Reading side-chain changes in a minibinder against an adenylate kinase homolog

The target was an adenylate kinase isoenzyme 6 homolog from the Tremellomycetes, a class of fungi. The site was a mostly helical surface with a hydrophobic patch bordered by polar and charged residues.

Target sequence: MTTHHPRQFPVILITGTPGTGKTLHATLLTSLLADSPTPLTHIDIGQLVKTRGFHEGFDEEWQSYTVDEDRLLDYLEEVLNPEEAPAGTGFVIDHHDPSLFPERWIDLAVCLTADNGVLHERLTARNYPPAKLTENLTAEIMLTCLTETRESYAPELIVELTSNGEGEDVDENVRRIGDWVEAWVRDRKEGVHGEEGEDGEGGEGGEA

Starting minibinder, 73 residues: MTREERIALLRAFVEEARPRFEEQWERHQRKRGPISFEDFADDFIDEQLRSSRPPDFEFIRGYLALDEAADAR

Co-folded model of the target and the binder:
């Protein structure tokens, strides 16, 4: 808290209605950058809540865990902003609720959308109970996730990406996000070495 | 499909999915302050009609008809 280090790598949120491909995008992005100077670590919030027990129990009516937000956010703060030194990796957070996270954590908020028929086909293929299929499809038609993303983050942090194709949209989206990561890291380095572009300026030679 | 038909379709969709709209309405109020559900739904409809990515109105029409058939079973 009193000691924080500027991050060397970005924190990216990939959000969207269930079925828009958040985990696939996060997985492919992490893989794309794994052997690069700009690595990312994938944080799947749903899996994290389940496996680390960041919940207050199972809600039988909604067939879901009630998330213990205090514990989850305390844990994430230490992962994203470690006290001793900046993390040696960036992060891609994969979650359907974009409003869960403090805005100060997120350098880019990617909101995935899908055409109604495309999402319907994907959710049908998942063998969801009819009520769950209807709920998720309704959320996408309502633009719930996109609206909440816009309410949670400054417009300049938000990127809306369409996830309709079999793989072409995903590959293009992943490449675009990867390019953004590399540019972000490069700008960080140029901020530290911004004077490099002034090497030929010979300002010191002018000993005025 | 005329603008008025699109509005009627979206209103029918709001009623079909009312519990989900009410959930999002409550969340919206916590973040943005109080608003009537009617105004919240009107804002949703206006946004869909102005959107550069409009909803697939033919899909919604078919979805509402399919859902009615499922209820009848």
């Amino acid at each position: 808290m009193t000691t924080h280090h500027p991050r060397q790598f970005p924190v990216i949120l990939i959000t969207g209605t269930p079925g828009t491909g958040k985990t696939l995008h996060a997985t492919l992005l992490t893989s794309l950058l794994a052997d690069s100077p700009t690595p990312l670590t994938h944080i799947d919030i749903g899996q994290l809540v389940k496996t680390r027990g960041f919940h207050e129990g199972f809600d039988e009516e909604w067939q879901s865990y009630t998330v213990d937000e205090d514990r989850l956010l305390d844990y994430l703060e230490e992962v994203l902003n470690p006290e001793e030194a900046p993390a040696g990796t960036g992060f891609v957070i994969d979650h359907h609720d974009p409003s869960l996270f403090p805005e100060r954590w997120i350098d880019l908020a990617v909101c995935l959308t899908a055409d109604n028929g495309v999402l319907h086909e994907r959710l049908t293929a998942r063998n969801y109970p009819p009520a769950k299929l209807t709920e998720n499809l309704t959320a996408e038609i309502m633009l719930t996730c996109l609206t909440e993303t816009r309410e949670s983050y400054a417009p300049e942090l938000i990127v809306e990406l369409t996830s309709n194709g079999e793989g072409e949209d995903v590959d293009e989206n992943v490449r675009r996000i990867g390019d953004w990561v590399e540019a972000w890291v490069r700008d960080r380095k140029e901020g530290v070495h911004g004077e490099e572009g002034e090497d030929g300026e010979g300002g010191e030679g002018g000993e005025a | 499909m005329t603008r008025e038909e699109r509005i009627a379709l979206l209103r029918a969709f709001v009623e079909e999915a009312r519990p989900r709209f009410e959930e999002q309405w409550e969340r919206h109020q916590r973040k943005r302050g109080p608003i009537s559900f009617e105004d919240f739904a009107d804002d949703f409809i206006d946004e869909q009609l102005r959107s550069s990515r409009p909803p697939d109105f033919e899909f919604i029409r078919g979805y509402l008809a399919l859902d009615e058939a499922a209820d009848a079973r």

All structures and binding changes here came from computational prediction, and none was measured. Each step mutated the template, meaning the best design so far. Residues cited with numbers up to 73 belong to the binder, and all higher numbers belong to the target.

At the start, binder residues F13, R20, F21, Q24 and F44 gathered around target T138, I141 and M142, while F59 and Y63 lay against target L137. R20 and R27 formed salt bridges with target E135 and E148, respectively.

With E23N, the binder's predicted hold on the target was essentially unchanged. E23, in helix 1, had sat near the like charge of target E135, whereas asparagine made no lasting contact. Removing that possible repulsion brought no evident benefit, and the template was kept.

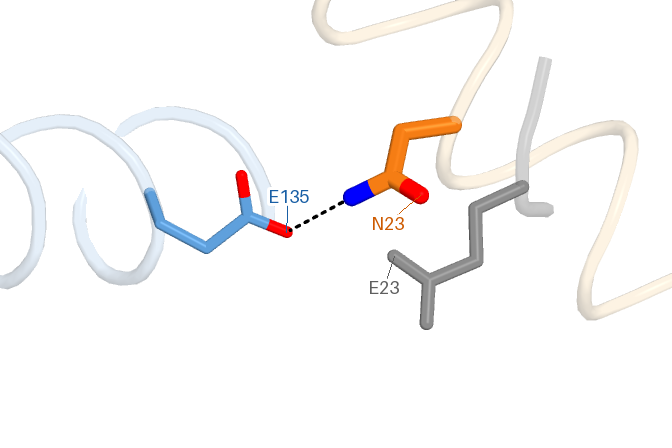
E23N beside target E135, with the old side chain gray, the new one orange and target residues blue. The close-ups each come from a single predicted structure, whose polar contacts are dashed; the description keeps to bonds found in a majority of the models.

R20K+F44W, set against the template, gave stronger predicted binding. In helix 1, R20 had touched target E135, T138 and M142, but lysine only grazed T138. In helix 2, tryptophan kept the phenylalanine's contact with M142, reached L143 and hydrogen-bonded to the backbone of I141, which its ring NH allows and phenylalanine cannot do. The binder also shifted, with R27 switching from target E148 to E135. Neither mutation could be credited alone, and both entered the template.

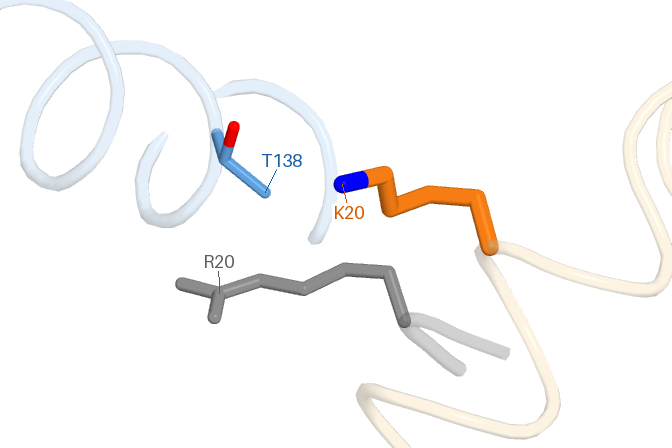
R20K near target T138, with the old binder laid onto the new pose.

When F40M+F59T was built into the binder, the modelled target found it about as tight a partner as before. F40 in helix 2 had rested on target M142, and F59 in helix 3 on N116, G117, H120 and L137. Neither replacement held a steady contact, but new packing by binder Y63 and L64 may have compensated. The template stayed the same.

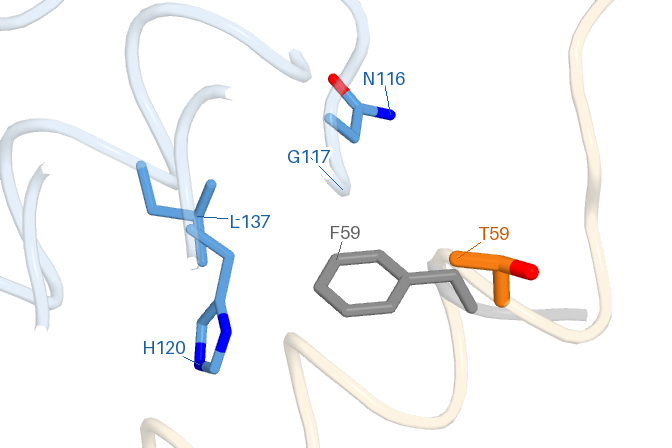
F59T with target N116, G117, H120 and L137.

Q24M weakened predicted binding. The helix 1 glutamine had lain against target T138 and M142, while methionine touched M142 and T144. Binder W44 lost target L143 but gained a hydrogen bond to the M142 backbone. These exchanges did not clearly explain the decline, and Q24 was retained.

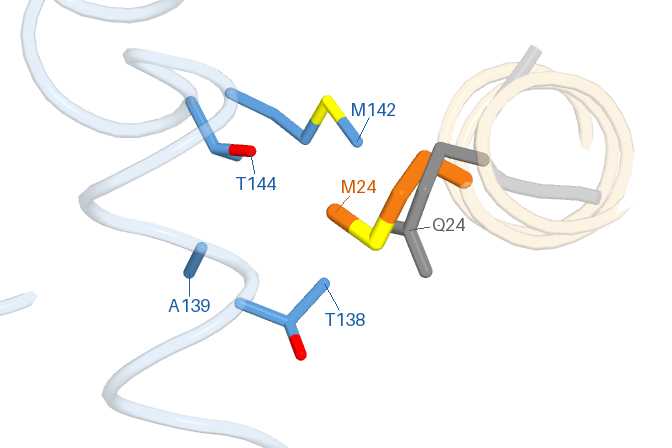
Q24M with target T138, A139, M142 and T144.

The F40V+Y63V variant was compared with the template, and its computed binding was better. V40 only brushed target M142, and V63 in helix 3 kept L137 while giving up the tyrosine's contacts with T134 and I141. Binder F21 now reached I141, so the smaller side chains may have let their neighbors settle differently. Both mutations were carried forward.

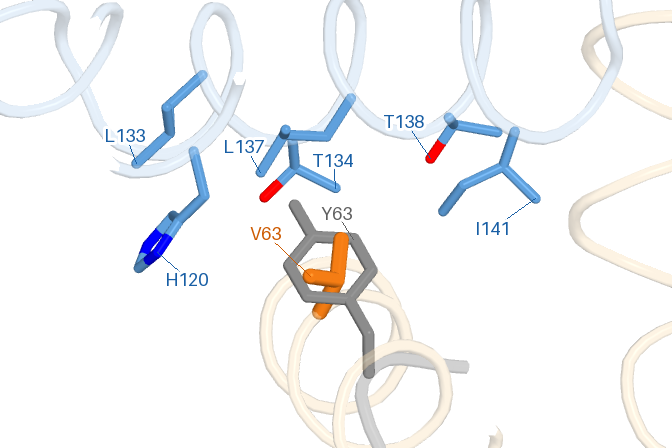
Y63V among target residues including T134, L137, T138 and I141.

I60H+D67Y was predicted to make a far looser binder. In helix 3, I60 had packed against target I141 and D67 against T134, but the variant could not be placed reliably on the target. A polar histidine may have suited I141 poorly, or the bulky tyrosine may have crowded the site. The pair was dropped.

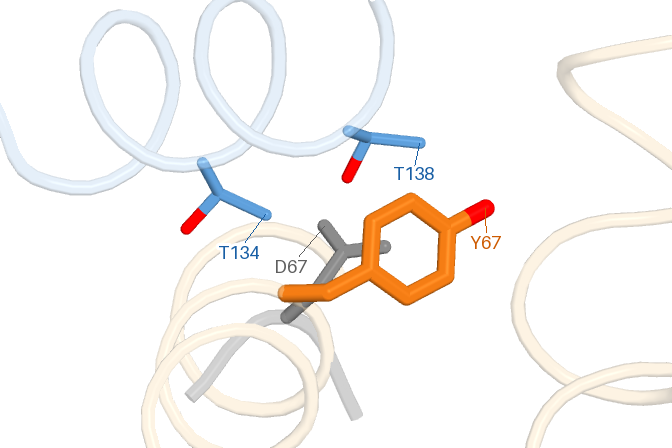
D67Y with target T134 and T138.

With F21L, the modelled hold on the target loosened. The helix 1 phenylalanine had spanned target I141 and M142, whereas leucine reached only M142, and binder R32 lost its salt bridge to target E151. New contacts formed elsewhere, but the broader aromatic ring seemed the better fit for this patch. F21 stayed.

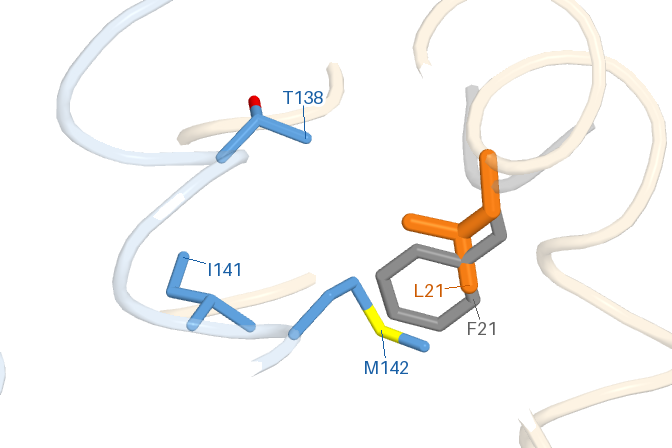
F21L with target T138, I141 and M142.

S51R, set against the template, came out stronger in the prediction. The loop serine had no stable contact, and arginine only skimmed target T113 and L143. The benefit may have been indirect: the binder moved, bringing K20 onto target M142, H28 into a hydrogen bond with E151 and K31 into a salt bridge with E148, although other contacts were lost. R51 joined the template.

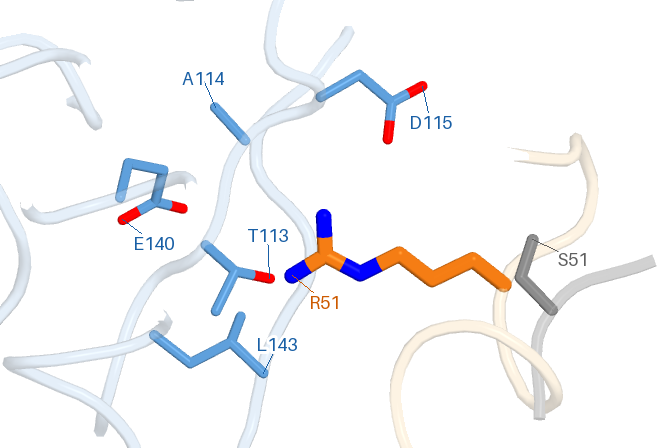
S51R with target T113, A114, D115, E140 and L143.

Once W44V+R51Y was introduced, the target was expected to find the binder a looser partner. Valine still touched target M142 and L143 but could not supply the tryptophan's hydrogen bond to the I141 backbone. Tyrosine lost even the arginine's light contacts, and the binder repositioned. Either mutation could have been responsible, and neither was kept.

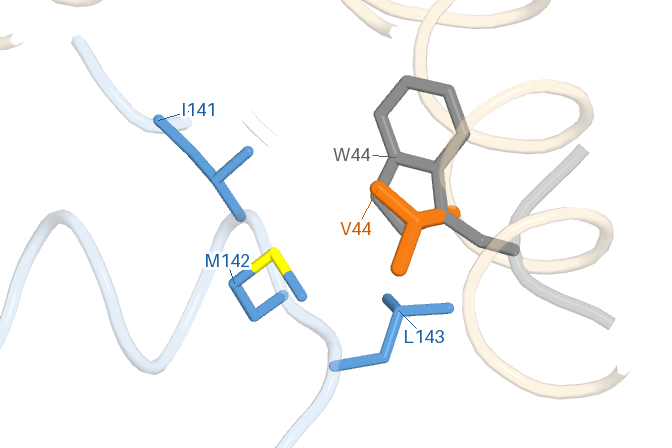
W44V with target I141, M142 and L143.

D67L strengthened predicted binding. In this template the helix 3 aspartate had no steady partner, while leucine lightly touched target T134 and T138. Binder F13 gained packing against T138 and I141, and K20 against T138. Replacing an unpaired charge with a nonpolar side chain may have helped this edge of the interface close, and the variant became the template.

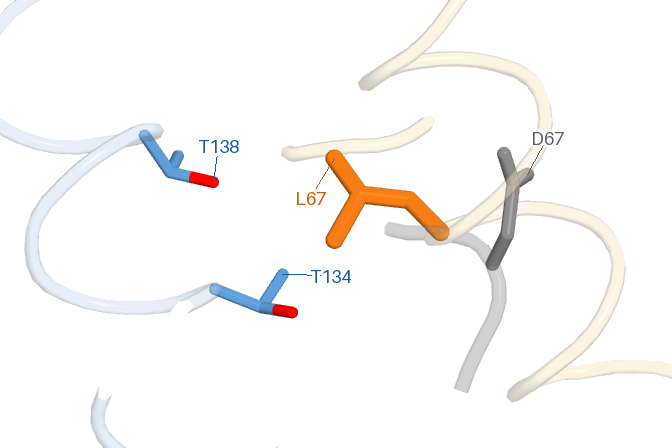
D67L near target T134 and T138, with the old binder laid onto the new pose.

The F59E variant was weighed against the template, and its modelled binding was far worse. The ring had covered target N116, H120, L137 and I141. Glutamate touched only N116 and G117, hydrogen-bonding to the latter's backbone, and the binder shifted so that F13 lost its packing. Since threonine had been tolerated here in an earlier pair, the new charge may have mattered more than the missing ring, though the templates differed. F59 was retained.

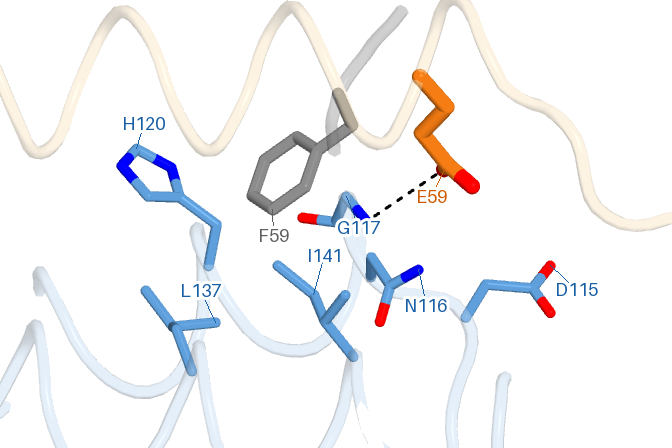
F59E among target residues including N116, G117, H120 and L137.

Q48L+V63Y was predicted to make a tighter binder. In helix 2, the glutamine's hydrogen bond to the target I141 backbone gave way to leucine packing against L143. The restored tyrosine covered L137 as well as the valine's partner I141, and hydrogen-bonded to T138 and the T134 backbone. Both were carried forward, but tyrosine could not take sole credit, especially as an earlier favorable pair had removed it.

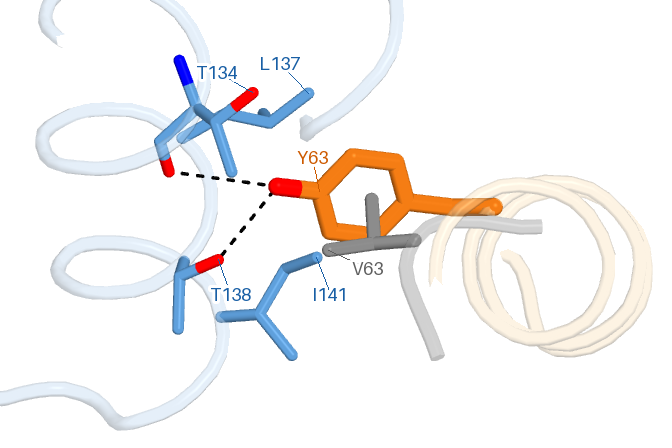
V63Y with target T134, L137, T138 and I141.

With F13S+Y63S, the predicted hold loosened greatly, and no dependable bound arrangement emerged. F13 in helix 1 had covered target T138 and I141, both of which Y63 also contacted. Two small polar serines probably left too much of that surface uncovered, though their separate effects were unknown. The template was kept.

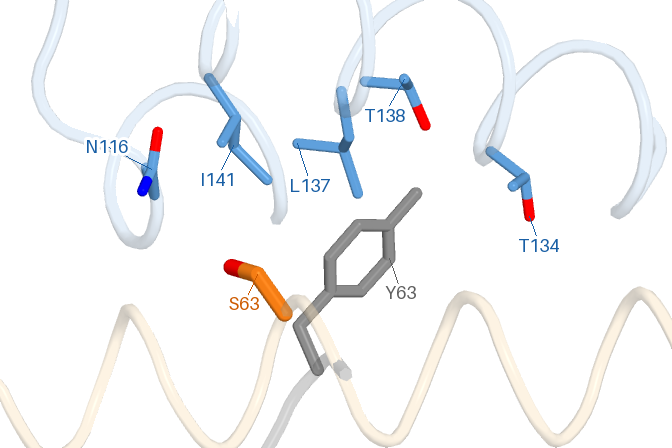
Y63S with target N116, T134, L137, T138 and I141.

Q24R+Y63H, set against the template, was about equivalent in computed binding. Where glutamine had grazed target M142 and T147, arginine packed against both and hydrogen-bonded to the M142 backbone. Histidine lost the tyrosine's bond to T134 but kept the one to T138 and the packing on L137 and I141, suggesting that another polar ring could do similar work. The pair was not adopted.

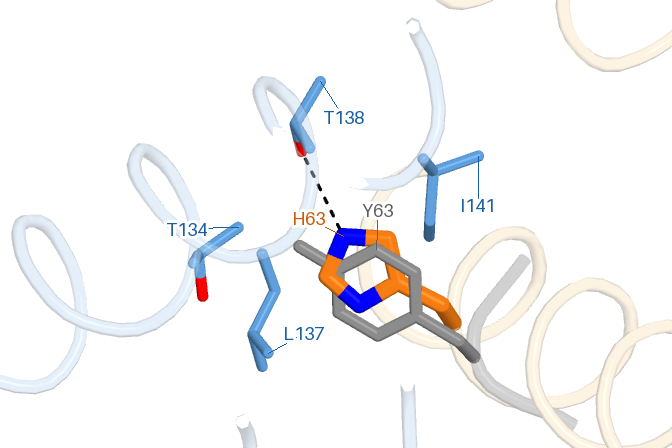
Y63H with target T134, L137, T138 and I141.

When F13Y+W44I was built in, the modelled target found the binder a far looser partner. F13 and W44 had together engaged target T138, I141 and M142, but the binder shifted and neither replacement kept a steady contact. The salt bridges from binder K20 and R27 also disappeared. Losing the indole, adding a hydroxyl beside a nonpolar surface, or both, may have caused this. Neither mutation was kept.

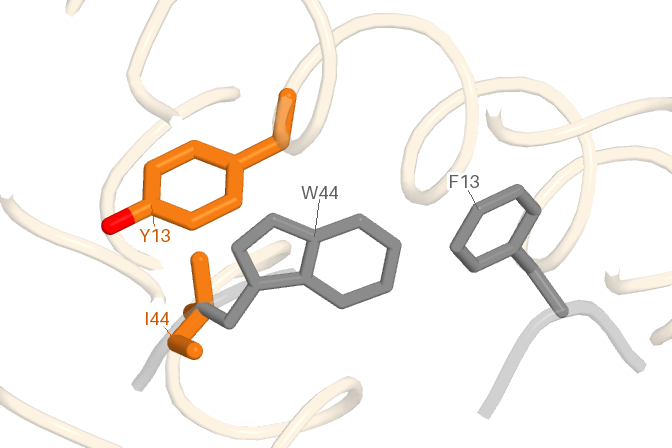
F13Y and W44I, with the old binder laid onto the new pose and no target residues drawn.

R51E+I60F sharply weakened predicted binding and left the binder's placement uncertain. In the template, R51 lay on target L143 and paired with E160, despite the nearby positive charge of R150, while I60 packed against I141. Glutamate may have been repelled by E160, or phenylalanine may have been too bulky beside I141. The template stood.

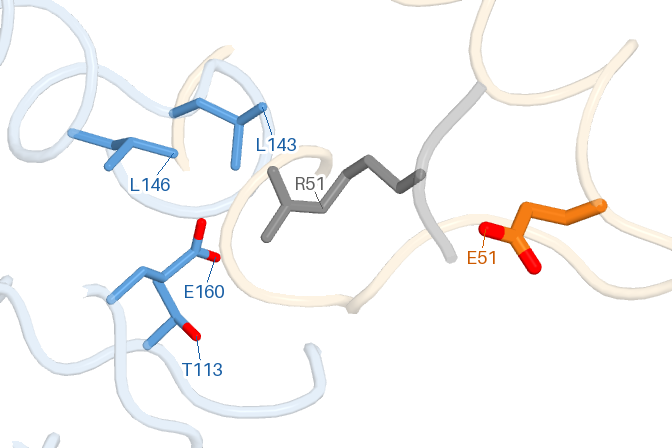
R51E near target T113, L143, L146 and E160, with the variant laid onto the earlier design's pose.

The best design overall was the template formed at the Q48L+V63Y step, which differed from the start by R20K+F40V+F44W+Q48L+S51R+D67L. Its predicted binding was far better than that of the starting binder, and its interface was modelled with confidence.

Final sequence: MTREERIALLRAFVEEARPKFEEQWERHQRKRGPISFEDVADDWIDELLRRSRPPDFEFIRGYLALLEAADAR

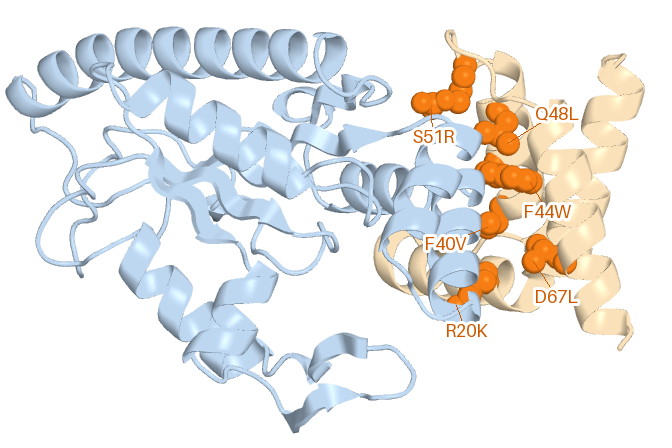
The whole final complex, with the target pale blue, the binder pale orange and the side chains that differ from the start as orange spheres.

The predictions favored a binder that covered target L137, I141, M142 and L143 with hydrophobic side chains while meeting the polar groups among them. That meant phenylalanines at binder positions 13 and 21, tryptophan at 44 to hydrogen-bond to the target backbone, and aliphatic residues at 48 and 60. Phenylalanine suited 59, and a hydrogen-bonding ring suited 63, although each position tolerated a smaller residue in one paired change. Leucine was preferred to aspartate at 67, and arginine to serine at 51. Around the rim, binder K20, R27, R51 and R53 paired with target E135, E148, E160 and D115, respectively, and binder E47 with target R150.

The clearest changes to avoid, because each was tested alone, were glutamate at binder position 59, leucine at 21 and methionine at 24. With less certainty about the cause, the predictions also disfavored every pair that replaced F13, W44, R51 or I60.